# Nanobody variants against a DUF2442 protein

The target is a bacterial DUF2442 domain-containing protein.

Target sequence: MTISERLTDERVSDVRCTDDTLTVDLMDGRTISVPLAWFPRLATGTPAQRANWQPCAGGLGIHWPDLDEDLSTAGLLAGNPVPRAA

Starting nanobody, numbered sequentially along the chain: QVQLVESGGALVQPGGSLRLSCAASGFTSGIRVMRWYRQAPGKEREWVAAISIRRDFTTYEDSVKGRFTISRDDARNTVYLQMNSLKPEDTAVYYCAALRLVTSDDGYVNDVKVHWGQGTQVTVSS

Computed backbone of the complex, before any changes:
């Protein structure tokens, strides 16, 4: 019987941005902090545009309508920057 | 340490309602999420509902959606579980859990520590 399997919940509960850091909280209490520069569309936005986010995909995604950017919580947890403009 | 005390468990008839409370005291800094779990005799402890502290986002296990509501009162450091339309399969000991952020050496994702209450018995029976 493992309690840790019942603890995971990768649905987003909050998103915060500074000029250089994207921070995402999850419904299982974890917090992910990554460089904002990994996401050029977010990095070139204004603070107001970055603050205007909404959950999508049942909470497994984060959408920024002003910047036309989508990120997944699974992708963020993988810890790998993925080139957006390959 | 944080102390969690559940209350409100009782014997009720099918179709009835109960409201559980979980009062948090002591060191509550860093708690990000509060959850309810339940454990029936001979079964694994299962997650029931969660509420985030910063934004009050709520999530529910599928079998309780529409019947149970998690909420909190920040002024009283208390989390509630309103249980409506109770069924015999809801019979269990209900546990409150606090999920606290802890620092991690991994750099990108912090670990979580879980604090448990002692539990309160809910019995749904004719």
């Amino acid at each position: 019987m493992t309690i840790s399997e019942r603890l995971t919940d990768e649905r987003v509960s909050d998103v915060r941005c500074t000029d250089d850091t994207l921070t995402v909280d999850l419904m299982d209490g974890r917090t992910i902090s990554v460089p904002l520069a990994w996401f050029p569309r977010l990095a070139t936005g204004t603070p107001a545009q970055r603050a205007n986010w909404q959950p999508c995909a049942g909470g497994l995604g984060i959408h920024w309508p002003d910047l036309d950017e989508d990120l997944s919580t699974a992708g963020l947890l993988a810890g790998n920057p993925v080139p957006r403009a390959a | 340490q944080v102390q969690l005390v559940e209350s409100g468990g009782a014997l009720v008839q099918p179709g009835g309602s109960l409201r559980l409370s979980c009062a948090a005291s002591g060191f509550t800094s860093g708690i990000r999420v509060m959850r309810w779990y339940r454990q029936a005799p001979g079964k694994e402890r299962e997650w029931v509902a969660a509420i985030s502290i910063r934004r009050d986002f709520t999530t529910y296990e599928d079998s309780v959606k529409g019947r149970f509501t998690i909420s909190r009162d920040d002024a009283r450091n208390t989390v509630y579980l309103q249980m409506n339309s109770l069924k015999p399969e809801d019979t269990a000991v209900y546990y409150c859990a606090a999920l606290r952020l802890v620092t991690s050496d991994d750099g990108y994702v912090n670990d979580v520590k879980v604090h448990w209450g002692q539990g309160t018995q809910v019995t749904v029976s004719s």

Every structure and outcome here reflects a computer model's prediction of the interface, not a laboratory measurement.

1. The starting nanobody is the first working design, and its Ile51, in CDR2, grazes target Met27. What follows from changing Ile51 to Pro? The substitution is expected to reduce affinity sharply and is dropped. The variant cannot be placed reliably on the target. Since the original contact is marginal, the likelier cause is structural: proline lacks a backbone NH and may distort the strand supporting CDR2.

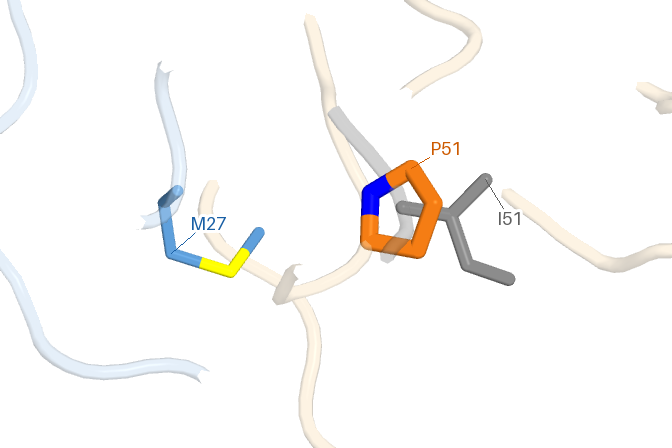
Ile51 to Pro, overlaid on the working design's pose near Met27, with the old side chain gray, the new one orange and target residues blue. Throughout, dashed lines are the polar contacts of just the one model drawn; the discussion ignores those that don't recur across predictions.

2. In CDR3, Leu101 brushes target Gly29 and Thr31. How does Leu101 to Pro fare? It is expected to enhance affinity greatly and enters the working design. Proline makes the same faint contacts, but elsewhere binder Arg32 settles against target Asp25, binder Ser52 meets target Ser13, and binder Arg35 hydrogen-bonds to the target's Met27 backbone. Proline may stiffen the loop in a shape that seats the whole nanobody better.

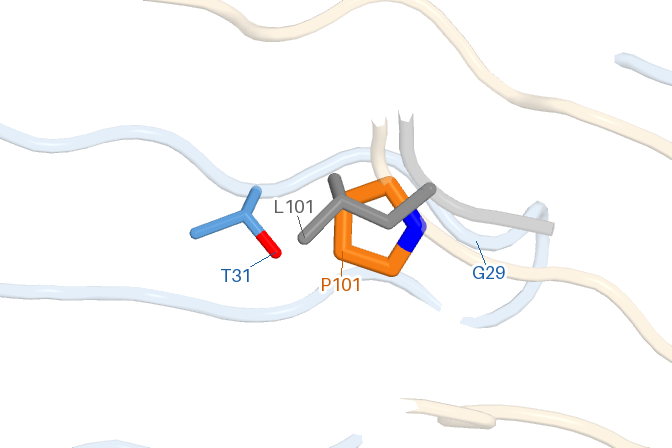
Leu101 to Pro beside target Gly29 and Thr31.

3. Asp106 in CDR3 has no lasting contact with the target. What does Asp106 to Asn do? Predicted affinity is essentially unchanged, and the variant is set aside. Asparagine skims target Asn80, Pro81 and Pro83. Binder Glu44 and Tyr108 gain contacts with target Ser4 and Asn80, respectively, while binder Arg32 stops packing against target Asp25. These shifts may offset one another.

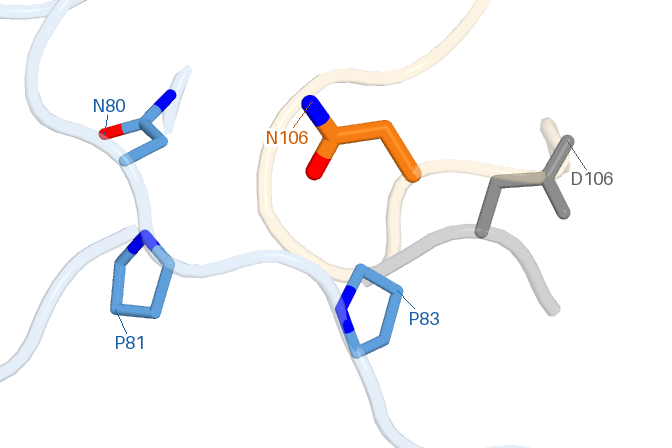
Asp106 to Asn with target Asn80, Pro81 and Pro83.

4. The backbone of Asn110 in CDR3 hydrogen-bonds to that of Thr31, on a target strand. What is the effect of Asn110 to Ser? This variant is expected to enhance affinity and becomes the working design. Serine preserves the pairing, rests against Thr31 and adds a side-chain hydrogen bond to its backbone. A hydroxyl close to the main chain probably reinforces the pairing.

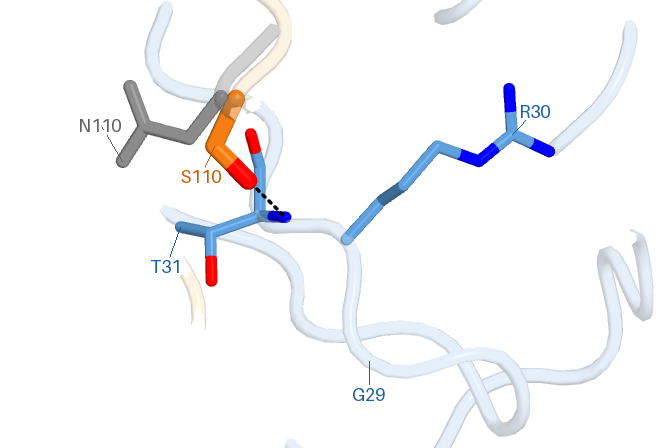
Asn110 to Ser alongside target Gly29, Arg30 and Thr31.

5. Phe57 in CDR2 lies against target Ser13, Trp53 and Pro55. Tyr108 in CDR3 pairs backbones with target Ser33 and contacts Val34, Trp38 and Pro81. What happens with Phe57 to Ile plus Tyr108 to Gln? Affinity is expected to stay similar, and neither is kept. Ile57 contacts target Ser13 and Met27, while Gln108 retains Val34 and the backbone bond. Some packing elsewhere also disappears, yet neither aromatic ring seems essential.

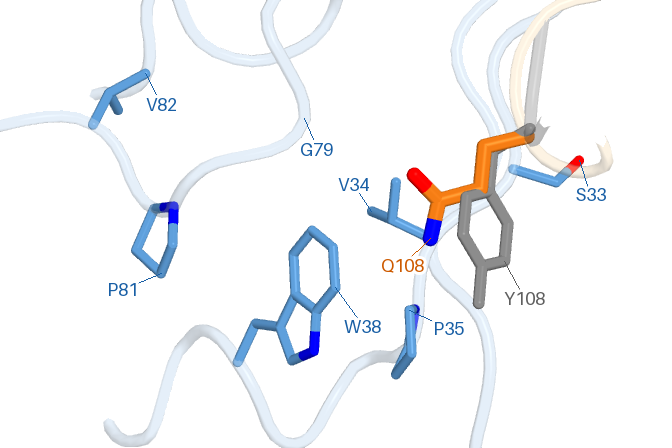
Tyr108 to Gln near target Ser33, Val34, Trp38 and Pro81.

6. Ser52 in CDR2 sits against target Ser13 and Met27, while binder Pro101 grazes target Gly29 and Thr31. What comes of Ser52 to Tyr with Pro101 to Leu? The pair is expected to reduce affinity severely and is discarded. No dependable binding pose emerges. Undoing the favorable proline probably contributes, and tyrosine may crowd the interface, but its own effect is not isolated.

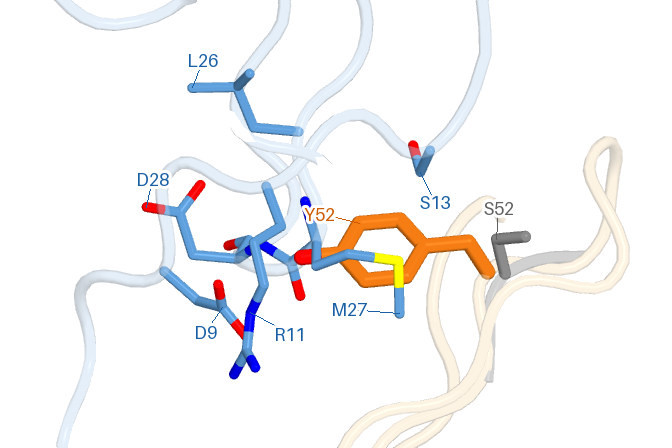
Ser52 to Tyr, overlaid on the working design's pose near target Ser13 and Met27.

7. Binder Ser110 engages target Thr31 through both backbone and side chain. How does Ser110 to Gly compare? It is expected to reduce affinity, so serine stays. Only the backbone pairing survives. Losing the hydroxyl's hydrogen bond and the packing is the likely cost, perhaps compounded by glycine's flexibility.

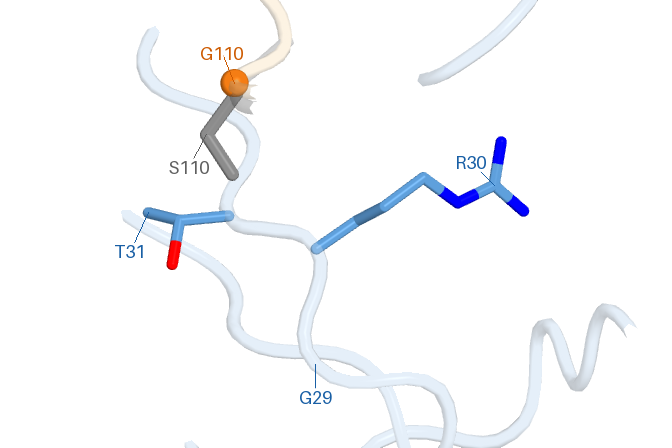
Ser110 to Gly beside target Gly29, Arg30 and Thr31.

8. Arg54 in CDR2 forms a salt bridge with target Asp14 but lies near the target's positive Arg16. Binder Tyr108 contacts target Ser33, Val34, Trp38 and Pro81. What do Arg54 to Glu and Tyr108 to Leu produce? Predicted affinity holds level, and the working design stands. Leucine keeps the Ser33 backbone bond and Trp38 contact. Glutamate loses the bridge and faces Asp14's like charge, a cost possibly offset by ending the repulsion with Arg16.

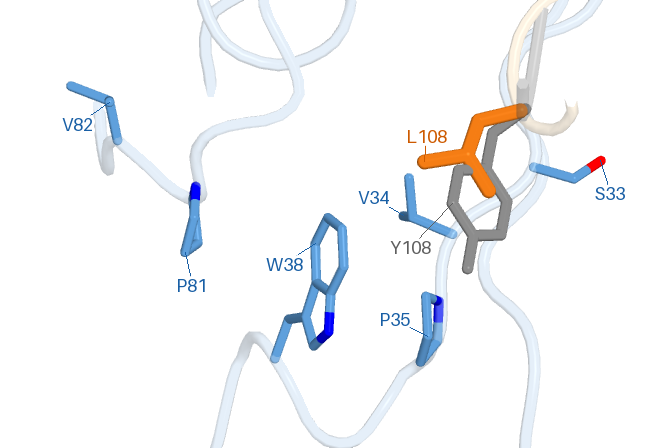
Tyr108 to Leu with target Ser33, Val34, Trp38 and Pro81.

9. Leu99 in CDR3 rests on target Asp28 and Gly29, and binder Tyr108 has the contacts just described. What if Leu99 to His accompanies Tyr108 to Leu? Little change in affinity is expected, and neither carries forward. Histidine gives up Gly29 but stays against Asp28 and hydrogen-bonds to its backbone, plausibly an even trade. Leu108 again retains target Ser33 and Trp38.

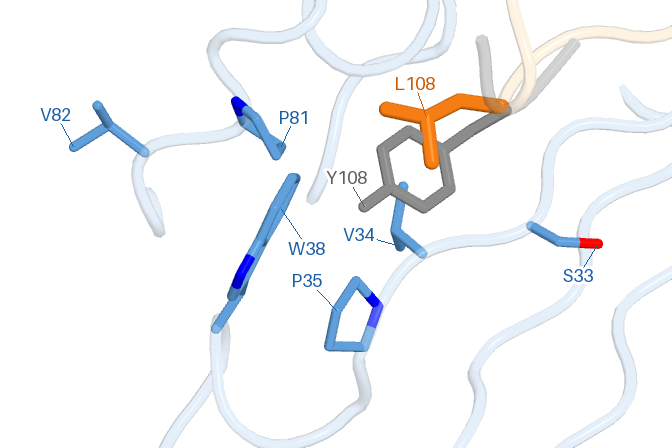
Tyr108 to Leu near target Ser33, Val34, Pro35 and Trp38.

10. Arg35 in CDR1 hydrogen-bonds to the target's Met27 backbone and leans on Asp28. What results from Arg35 to Gly? The substitution is expected to reduce affinity, and arginine remains. Glycine makes no persistent target contact, suggesting that a long hydrogen-bond donor is useful for reaching this loop.

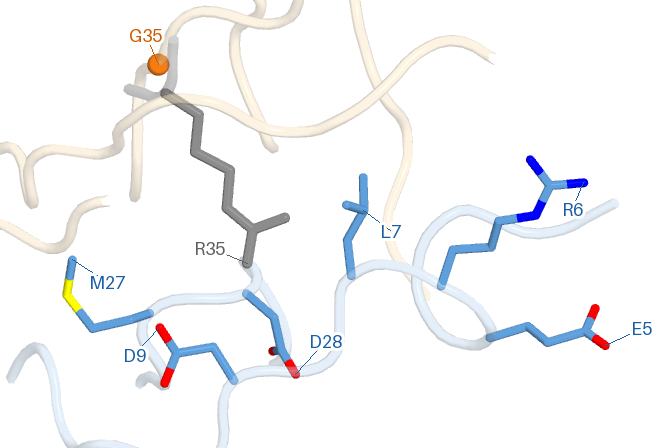
Arg35 to Gly near target Leu7, Met27 and Asp28.

11. Neither Asp106 nor Gly107 in CDR3 touches the target consistently. How do Asp106 to Asn and Gly107 to Pro fare together? They are expected to enhance affinity, and both join the working design. Asn106 makes no steady contact, Pro107 only brushes target Ser33, and binder Val109 leaves target Arg30, so contacts do not explain the gain. Because Asn106 alone is neutral in variant 3, loop stiffening by proline is the likelier cause, though the backgrounds differ.

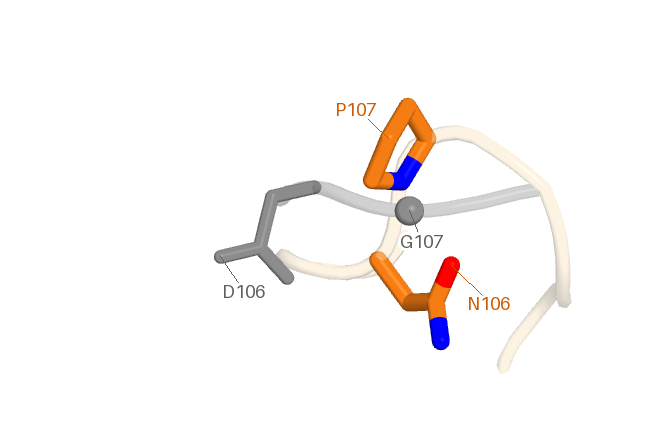
Asp106 to Asn and Gly107 to Pro, with no target residue near enough to draw.

12. Arg55 in CDR2 forms a salt bridge with target Asp14 and touches Trp53, while binder Ser110 bonds to target Thr31. What follows from Arg55 to Gly with Ser110 to Thr? Expected affinity is about the same, and the pair is not adopted. Glycine loses arginine's contacts, whereas threonine reproduces all of serine's. The hydroxyl seems to serve in either form, and the salt bridge may contribute little.

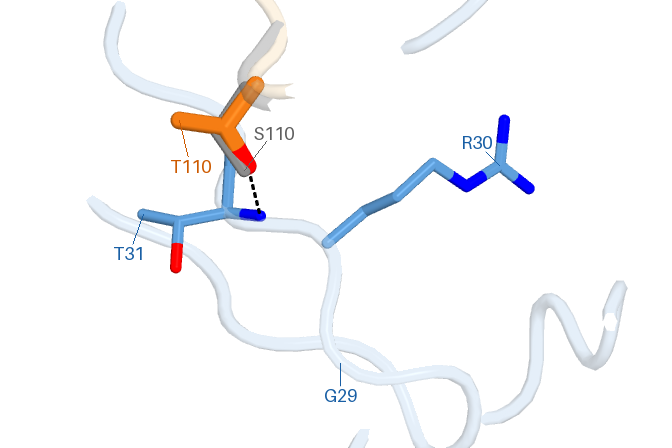
Ser110 to Thr alongside target Gly29, Arg30 and Thr31.

13. Binder Ser110 still packs against and hydrogen-bonds to target Thr31. What does Ser110 to Leu do? It is expected to reduce affinity and is rejected. Leucine keeps the packing and backbone pairing but cannot supply the side-chain hydrogen bond, and some contacts elsewhere shift. Packing alone apparently cannot replace the hydroxyl.

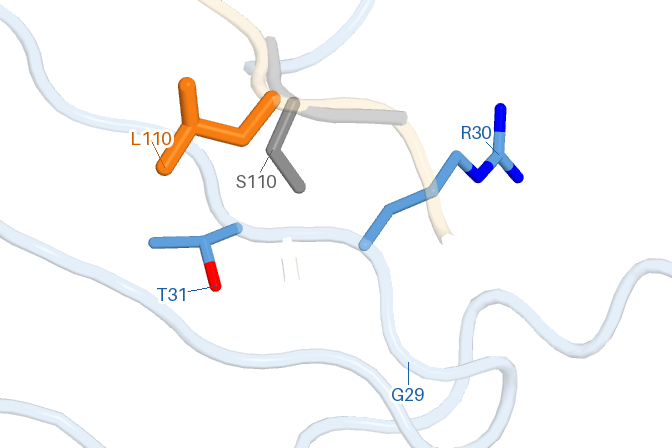
Ser110 to Leu with target Gly29, Arg30 and Thr31.

14. Binder Ile51 grazes target Met27, and binder Arg54 bridges to target Asp14 near Arg16. What is the effect of Ile51 to Thr plus Arg54 to Tyr? Predicted affinity scarcely moves, leaving the working design as it is. Threonine still grazes Met27, tyrosine only skims Asp14, and framework contacts with target Glu5 and Leu7 lapse. Threonine, branched like isoleucine, may preserve the strand, while the salt bridge again looks dispensable.

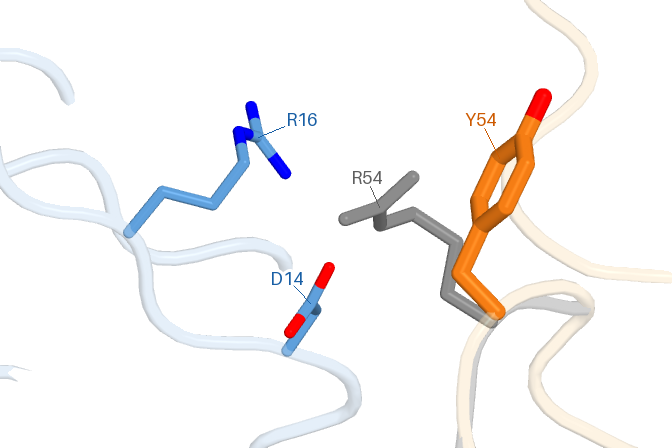
Arg54 to Tyr beside target Asp14 and Arg16.

15. Thr28 in CDR1 has no stable target contact, while binder Arg55 engages target Asp14 and Trp53. What comes of Thr28 to Ile with Arg55 to Ser? Affinity is expected to remain comparable, and neither is retained. Ile28 finds no steady partner, and Ser55 hydrogen-bonds to the target's Ser13 backbone. Since glycine is also tolerated here, arginine probably adds little.

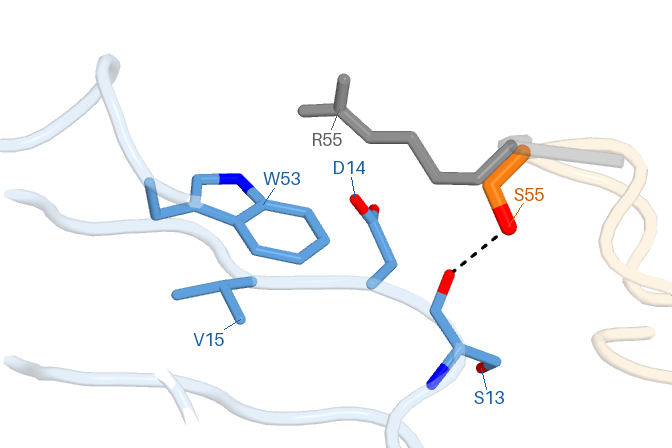
Arg55 to Ser near target Ser13, Asp14, Val15 and Trp53.

16. Binder Ile51 lightly contacts target Met27, and binder Leu99 lies against target Asp28 and Gly29. How does Ile51 to Asn with Leu99 to Asn compare? The pair is expected to reduce affinity greatly and is dropped. The model finds no reliable placement. Asparagine at position 51 may unsettle the nanobody's hydrophobic packing, but neither substitution can be blamed separately.

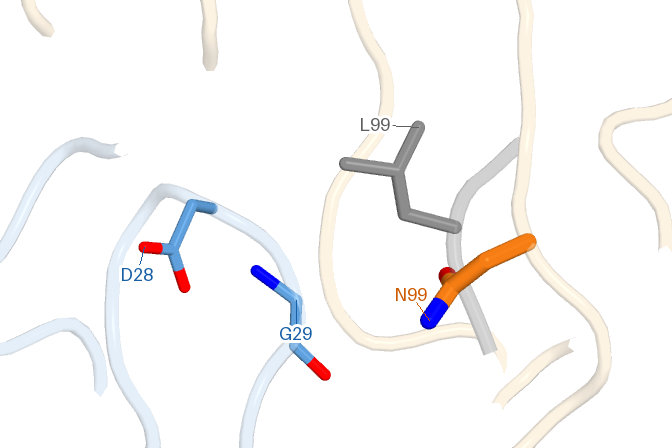
Leu99 to Asn, overlaid on the working design's pose near target Asp28 and Gly29.

The best design overall is variant 11, carrying Leu101 to Pro, Asp106 to Asn, Gly107 to Pro and Asn110 to Ser. Together these are expected to enhance affinity greatly over the start, and the interface is predicted with confidence.

Final sequence: QVQLVESGGALVQPGGSLRLSCAASGFTSGIRVMRWYRQAPGKEREWVAAISIRRDFTTYEDSVKGRFTISRDDARNTVYLQMNSLKPEDTAVYYCAALRPVTSDNPYVSDVKVHWGQGTQVTVSS

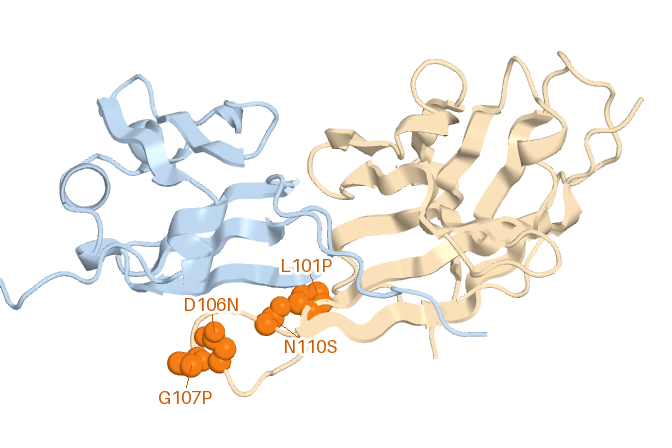
The final complex, with the target pale blue, the binder pale orange and side chains differing from the start as orange spheres.

For this target, the predictions favor a CDR3 whose backbone at positions 108 and 110 pairs with target Ser33 and Thr31. Position 110 does best with a small hydroxyl-bearing side chain, serine or apparently threonine. Proline is favored at 101 and probably 107, presumably for loop shape, and binder Arg35 supplies a useful reach to target Met27 and Asp28.

Binder positions 54, 55, 57 and 108 appear more permissive, though only paired substitutions support this. The predictions argue against proline at 51, glycine at 35, and asparagine, glycine or leucine at 110, as well as the binder combinations Tyr52 with Leu101 and Asn51 with Asn99.